Scientist: Which surface of the target does this minibinder cover?

Colleague: An exposed strand edge and the neighbouring helices of a short-chain dehydrogenase from the Burkholderia cepacia complex. All the complexes are models, so the binding outcomes are predictions, not measurements.

Scientist: The target sequence is: MHGTFPEAVEDADLDGWRAVFDTNVFGTMTLTQEIVPHMKRQKRGAIVMINTQATRKPFAGESGYAVSKGALAVAAKYLARELGVHGICANSIHMGWMWSVPTQTYFRQAAAEYGMTEEQIIAPIASNIALAKLPTDDDCARAALFLASDYANAVTGATLDANGGDFMP

The starting binder is: MKVDEVIEKVLEKYGISDSIDELKKYVLIAAPYSFSGGEQVYMIILVLEDRAVVAIFDKDGNLLDDFELPNPLLN

Predicted starting complex, target first:
Amino acid sequence: MHGTFPEAVEDADLDGWRAVFDTNVFGTMTLTQEIVPHMKRQKRGAIVMINTQATRKPFAGESGYAVSKGALAVAAKYLARELGVHGICANSIHMGWMWSVPTQTYFRQAAAEYGMTEEQIIAPIASNIALAKLPTDDDCARAALFLASDYANAVTGATLDANGGDFMP
Amino acid sequence: MKVDEVIEKVLEKYGISDSIDELKKYVLIAAPYSFSGGEQVYMIILVLEDRAVVAIFDKDGNLLDDFELPNPLLN
Repeated sequence: MHGTFPEAVEDADLDGWRAVFDTNVFGTMTLTQEIVPHMKRQKRGAIVMINTQATRKPFAGESGYAVSKGALAVAAKYLARELGVHGICANSIHMGWMWSVPTQTYFRQAAAEYGMTEEQIIAPIASNIALAKLPTDDDCARAALFLASDYANAVTGATLDANGGDFMP
Repeated sequence: MKVDEVIEKVLEKYGISDSIDELKKYVLIAAPYSFSGGEQVYMIILVLEDRAVVAIFDKDGNLLDDFELPNPLLN
């Protein structure tokens, strides 16, 4: 389903949008509301939303996903604003291209389709990234742990672009 | 409600006698998940004095993975 065909925003299946919102927005906020009471009692906590640069650098065909992550980005700011008095911070990480299983699958399929090597598919993408490689899941996790640490004590309501420099808003 | 059950299960598995309210810090990470075939997953990190325990679970509250981290970055 996701990633099979681009879906023009003017023709987007809004039942599909509802499903994405149910998972990304309502699911996330439900869990947030369940854990926040514990954070409030301890007067400490960190919330990190892993979002996408596509909220600010649109990728044609993925509007529903990007819109849902935009909603989460706004939700993170409200969590930061309202929960800060309880010692809780809330931030977003905006990722771009990642070296992940779905992306690797896409590269394999594209290479086979175009009669190219995976390296030939990847190279143009990596060349647009200032650090010259796709960030990994580990790179994303490390950014999240930084935002959760005491090194980020003054950081709340912020957006961290952890995309290797692919997009600099 | 389900998040409390996940937390208690993990605390018991790791032999942690602290109550759910005695943990040093809670970290919630909400991420699109690449290693489960693209489903949204949630990560709760339970911070202790000298380590952290990570629980990864899906939208239905099913525990998908758990592991321990050294805690120097979370202090």

Each round makes swaps in the reference, the best binder so far. We begin with Lys25Ser and Ser34Glu. Strand residue Lys25 touches target Gly45 and hydrogen-bonds to the target's Ala148 backbone, while loop residue Ser34 rests on target Pro102.

Colleague: Predicted binding is reduced. Ser25 meets target Arg44 but lacks the hydrogen bond, probably being too short, and Glu34 only grazes the proline. Either loss could matter.

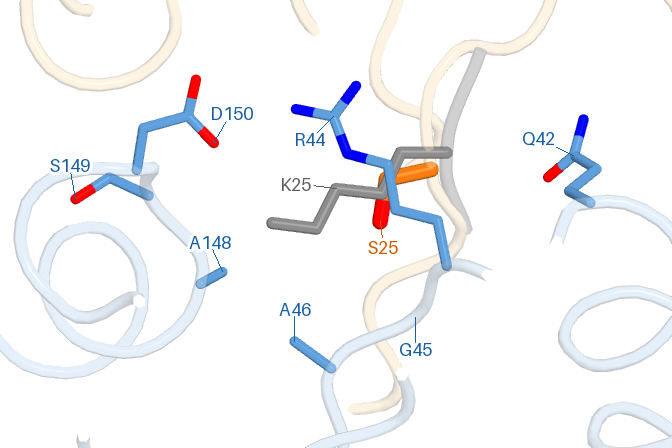
Lys25Ser near target Arg44, Gly45 and Ala148, with the old side chain gray, the new one orange and target residues blue. The close-ups each come from a single predicted structure, whose polar contacts are dashed; the text counts only contacts that most of the models share.

Scientist: What about Tyr26Glu with Leu28Thr? Both sit in the first strand, which pairs with the target's. Tyr26 covers target Ile35, His38, Met39 and Gln42, and Leu28 contacts target Thr32 and Ile35.

Colleague: The design ranks worse. Backbone pairing survives, and Thr28 finds target Leu31, Ile35 and Ile47, but Glu26 loses the ring's packing. Polar side chains probably suit this largely nonpolar face poorly.

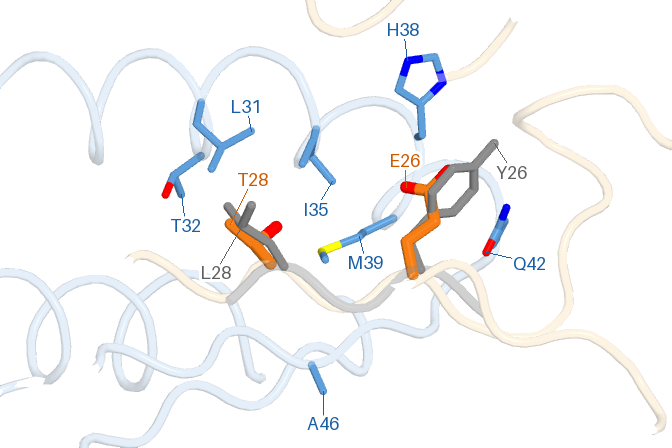
Tyr26Glu and Leu28Thr beside target Leu31, Ile35, His38 and Met39.

Scientist: And Ile20Pro with Tyr33Trp, both in loops? Ile20 brushes target Gln42, and Tyr33 has no lasting partner.

Colleague: Predicted binding is improved, so this becomes the reference. Their contacts stay the same and don't explain it. Proline might stiffen its loop.

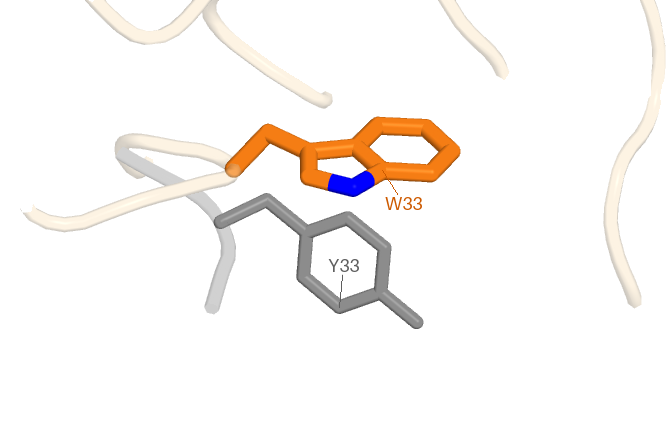
Tyr33Trp, with no target residue near enough to draw.

Scientist: Next are Lys24Glu and Ala30Leu in the first strand. Lys24 skims target Gln42 and Arg44, and Ala30 makes backbone hydrogen bonds with target Val48 and Ile50.

Colleague: The predicted effect is negative. Glu24 remains peripheral. Leu30 keeps the pairing and reaches target Thr28 and Met49, but binder Ala31 comes off target Ile50. Leucine may be too bulky here, or the charge reversal may hurt.

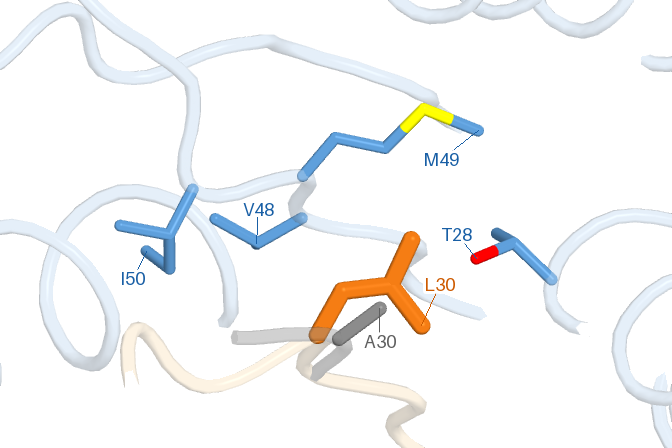
Ala30Leu among target Thr28, Val48, Met49 and Ile50.

Scientist: How do Pro20Trp and Tyr26Phe fare? Pro20 lightly touches target Gln42, and Tyr26 lies against target His38, Met39 and Gln42.

Colleague: Predicted affinity is lower. Trp20 gains target His38 and a backbone hydrogen bond to Gln42, but binder Ile7 loses that histidine and Phe26 loses the glutamine. Tryptophan may displace a useful contact, or the tyrosine hydroxyl may matter.

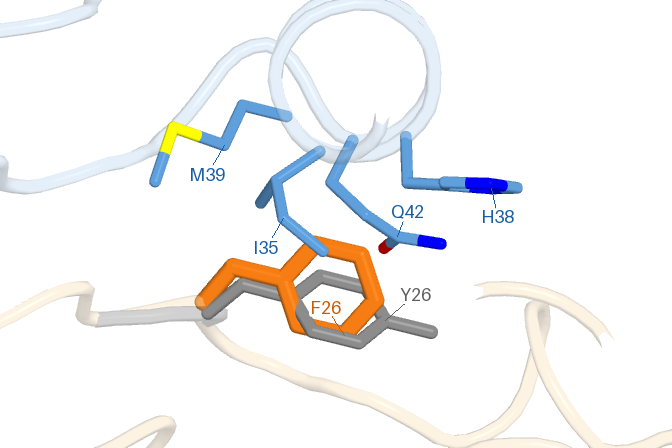
Tyr26Phe facing target Ile35, His38, Met39 and Gln42.

Scientist: Then Ile29Tyr and Leu73Ser? Strand residue Ile29 nestles against target Ile50 and Ala144, while Leu73, in the tail, grazes target Leu145 and Ser149.

Colleague: That ranks far worse. Tyr29 keeps both partners and Ser73 still brushes the leucine, but binder Val3 loses target Ile35, and binder Tyr42 loses its hydrogen bond to target Thr28. A large ring may shift how the binder sits, though the serine could contribute.

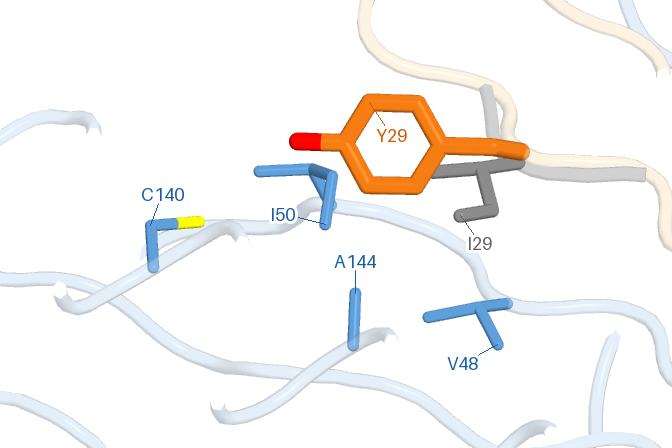
Ile29Tyr near target Val48, Ile50, Cys140 and Ala144.

Scientist: What of Ala30Val and Ser36Glu? Ala30 pairs through its backbone, and loop residue Ser36 skims the target's Met1 and His2.

Colleague: Predicted binding is essentially unchanged, so the reference stays. Val30 reaches target Thr28 and Met49, and Glu36 hydrogen-bonds to the target's His2 backbone. Valine apparently fits, but the extra contacts bring no net gain.

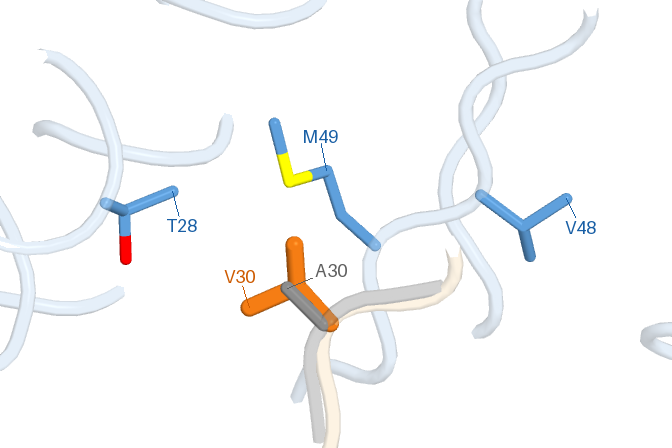
Ala30Val beside target Thr28, Val48 and Met49.

Scientist: Now Lys25Arg and Asn75Ala. In this reference, Lys25 touches target Arg44 and Gly45, hydrogen-bonds to target Ala148 and forms a salt bridge with target Asp150. Terminal Asn75 has no stable contact.

Colleague: Predicted binding is reduced. Arg25 keeps the polar bonds but loses the glycine contact, and Ala75 barely reaches the aspartate. Lysine may fit better beside the target's positive Arg44.

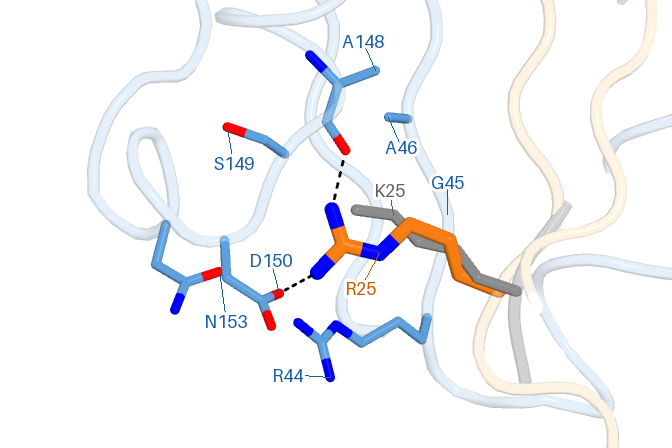
Lys25Arg near target Arg44, Gly45, Ala148 and Asp150.

Scientist: And Ile7Gln with Ala31Ile? Ile7, in the first helix, leans on target His38, and strand residue Ala31 on target Ile50.

Colleague: Predicted affinity is far lower. Gln7 keeps the histidine and adds a hydrogen bond, while Ile31 hardly touches its partner. Branching close to the backbone may fit badly at 31, or the helix may need its nonpolar residue.

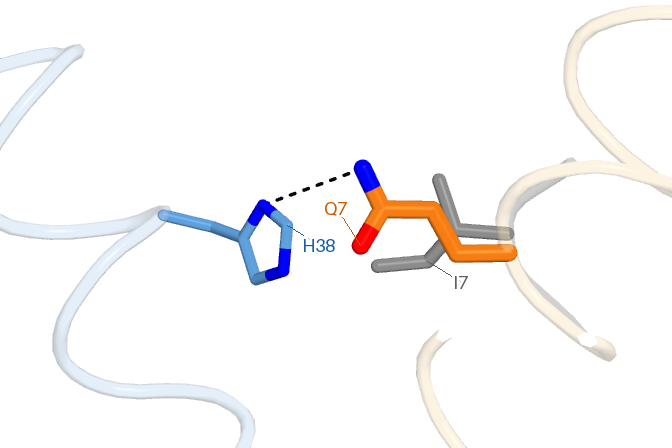
Ile7Gln next to target His38.

Scientist: What happens with Leu28Phe and Phe57Tyr? Leu28 contacts target Thr32 and Ile35, and Phe57, in the third strand, contacts target Leu31.

Colleague: It ranks about the same. Both keep their partners, and Phe28 adds target Leu31 as binder Val3 loses it. This patch seems to accept different large nonpolar groups.

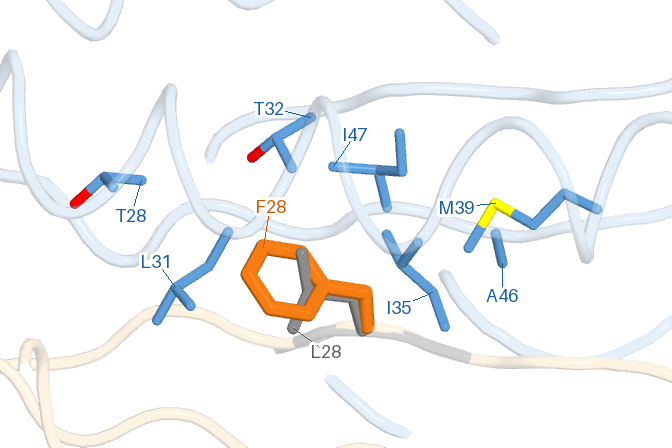
Leu28Phe against target Leu31, Thr32 and Ile35.

Scientist: How about Val3Ala and Ser36Trp? Helix residue Val3 touches target Leu31, Glu34 and Ile35, while Ser36 skims the target's amino terminus.

Colleague: The predicted effect is neutral. Ala3 retains only the glutamate, including a backbone hydrogen bond, and Trp36 settles on target Phe59 and Glu62. Gain and loss may cancel, or both may be minor.

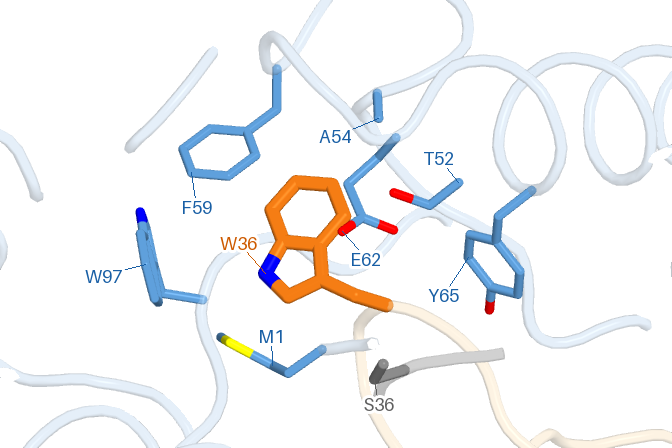
Ser36Trp near target Phe59 and Glu62, with the old binder overlaid on the new pose.

Scientist: Then Ala31Met and Glu39Arg? Ala31 rests on target Ile50, and loop residue Glu39 has no consistent partner.

Colleague: Predicted binding is about level. Met31 keeps the contact, and Arg39 just brushes target Thr23. Size alone seems no obstacle at 31, where flexible methionine may adapt better than isoleucine.

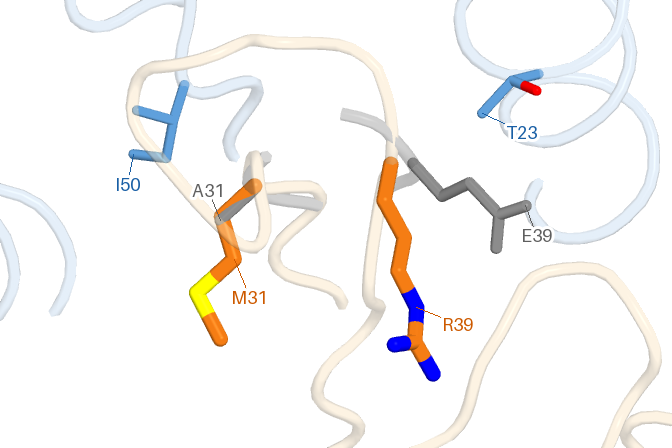
Ala31Met and Glu39Arg with target Ile50 and Thr23.

Scientist: What about Met1Asp and Tyr26Asn? The binder's Met1 touches target Glu34, and Tyr26 has its backbone pairing and its ring on the target helix.

Colleague: The predicted effect is strongly negative. Asp1 puts negative charge beside that glutamate, and Asn26 loses both packing and pairing with target Ala46, merely grazing Gln42. Repulsion and lost anchoring could both contribute.

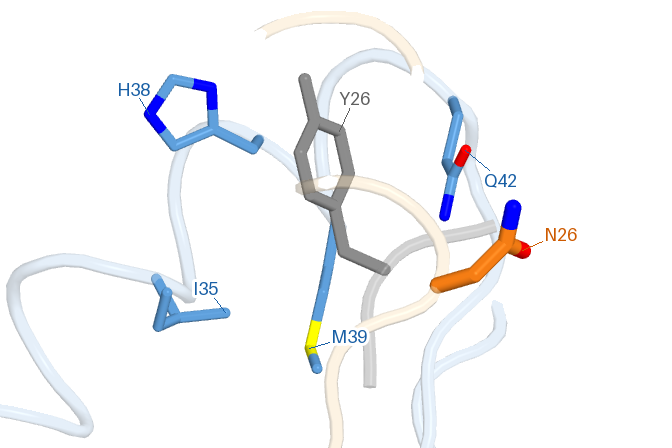
Tyr26Asn facing target Ile35, His38, Met39 and Gln42.

Scientist: And Gly38Pro with Glu39Ala? Neither loop residue has a lasting target contact.

Colleague: Predicted affinity is much the same. Pro38 reaches target Met98, Ala39 stays free, and binder Trp33 gains target Asn24 and Tyr65. This loop seems able to rearrange with little consequence.

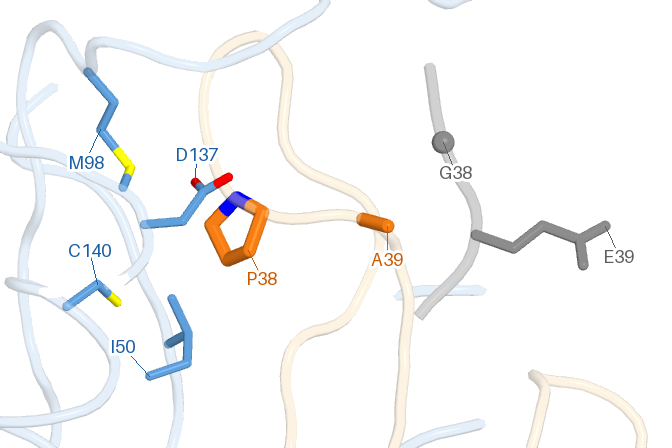
Gly38Pro and Glu39Ala with target Ile50, Met98, Asp137 and Cys140, the old binder overlaid on the new pose.

Scientist: Next come Lys2Ala and Pro32Gln. Lys2's backbone hydrogen-bonds to target Glu34, and Pro32, just past the first strand, touches target Ile50.

Colleague: Predicted binding is effectively unchanged. Ala2 keeps the bond, which needs no particular side chain. Gln32 trades its packing for a hydrogen bond to target Asn24, perhaps an even exchange.

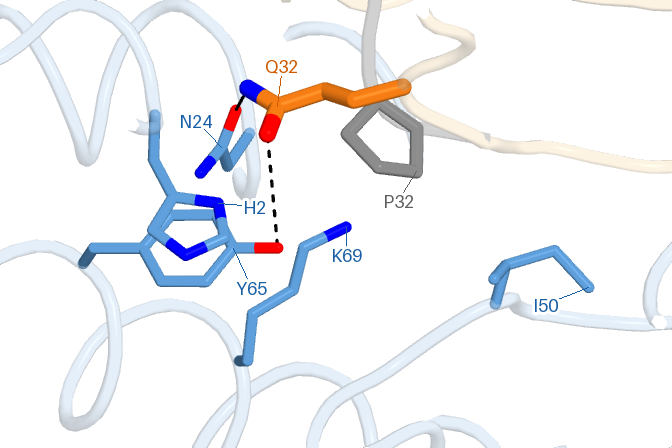
Pro32Gln near target Asn24, Ile50 and Lys69.

Scientist: How do Asp21Lys and Leu23Ile do, in the loop before that strand? Asp21 has no stable partner, and Leu23 skims target Gln42.

Colleague: The design ranks better and becomes the reference. Their own contacts are unaltered, but binder Pro20 gains a backbone hydrogen bond to that glutamine. The pair may favor a better loop shape.

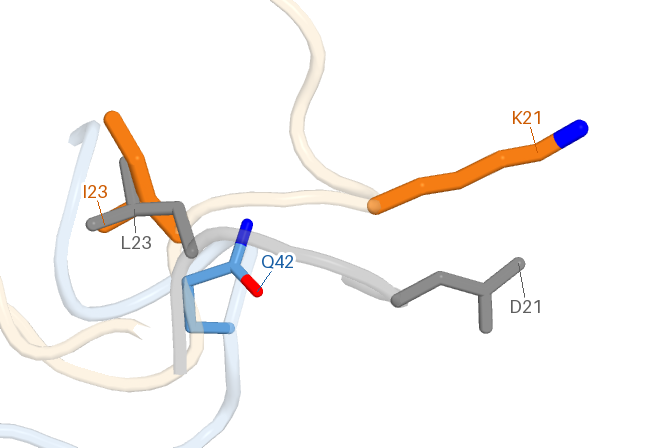
Asp21Lys and Leu23Ile near target Gln42.

Scientist: What of Asp4Ser and Gly37Tyr? Helix residue Asp4 hydrogen-bonds to target His38, and loop residue Gly37 grazes target Met1 and Tyr65.

Colleague: Predicted affinity is lower. Ser4 loses the bond, and Tyr37 finds no steady partner. Despite gains elsewhere, the binder's first two residues also let go of target Glu34. Aspartate may help hold the helix in place, or the loop may need glycine's flexibility.

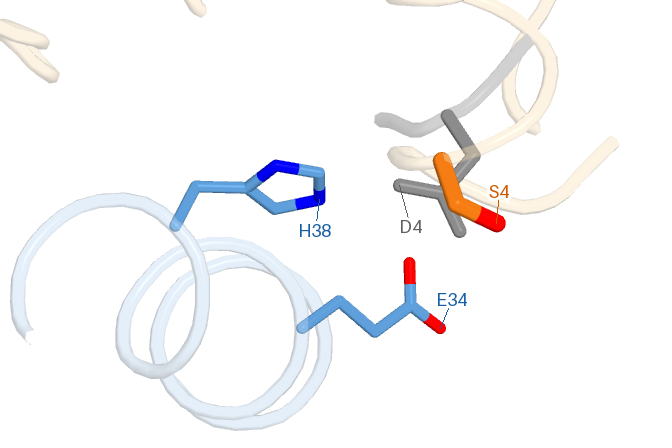
Asp4Ser beside target Glu34 and His38.

Scientist: And Met1Ser with Lys59Val? The binder's Met1 contacts target Glu34, and its loop residue Lys59 brushes target Thr23.

Colleague: The predicted effect is positive, making this the reference. Ser1 keeps the contact without aspartate's negative charge, and Val59 sits against target Gly27. A compact nonpolar group plausibly suits the flat spot a glycine leaves, though either swap could be responsible.

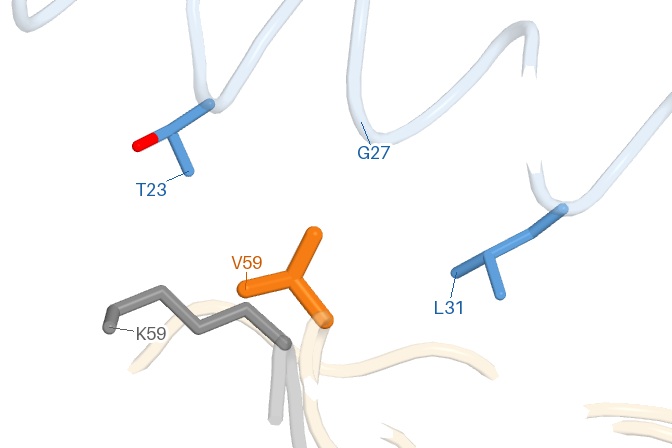
Lys59Val near target Thr23, Gly27 and Leu31.

Scientist: So which design is best overall?

Colleague: That one, which ranks far better than the start and has a confidently modelled interface. It carries Met1Ser, Ile20Pro, Asp21Lys, Leu23Ile, Tyr33Trp and Lys59Val.

Its sequence is: SKVDEVIEKVLEKYGISDSPKEIKKYVLIAAPWSFSGGEQVYMIILVLEDRAVVAIFDVDGNLLDDFELPNPLLN

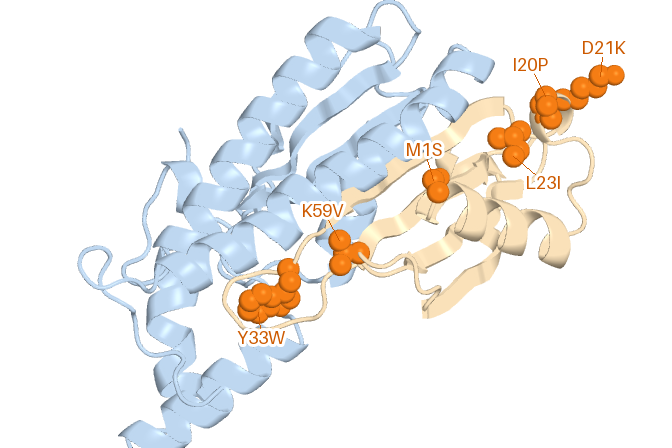
The final complex, with the target pale blue, the binder pale orange and side chains changed from the start as orange spheres.

Scientist: What does this target want from a binder?

Colleague: The predictions favor a strand pairing with target Ala46, Val48 and Ile50. Along that binder strand, they favor lysine at 25 near target Asp150, tyrosine at 26 against the helix, leucine or phenylalanine at 28, isoleucine at 29, alanine or valine at 30, and alanine or methionine at 31. Binder Asp4 and Ile7 hold target His38, while Tyr42 and Phe57 cover target Leu31.

The predicted gains come around that core, with proline, lysine and isoleucine in the loop before the strand, Trp33 after it, Ser1 at the amino terminus and compact Val59 over target Gly27. Since swaps came in pairs, individual credit is uncertain. The predictions argue against replacing Tyr26, putting a ring at 29 or isoleucine at 31, placing negative charge beside target Glu34, and assuming that more contacts make a better design.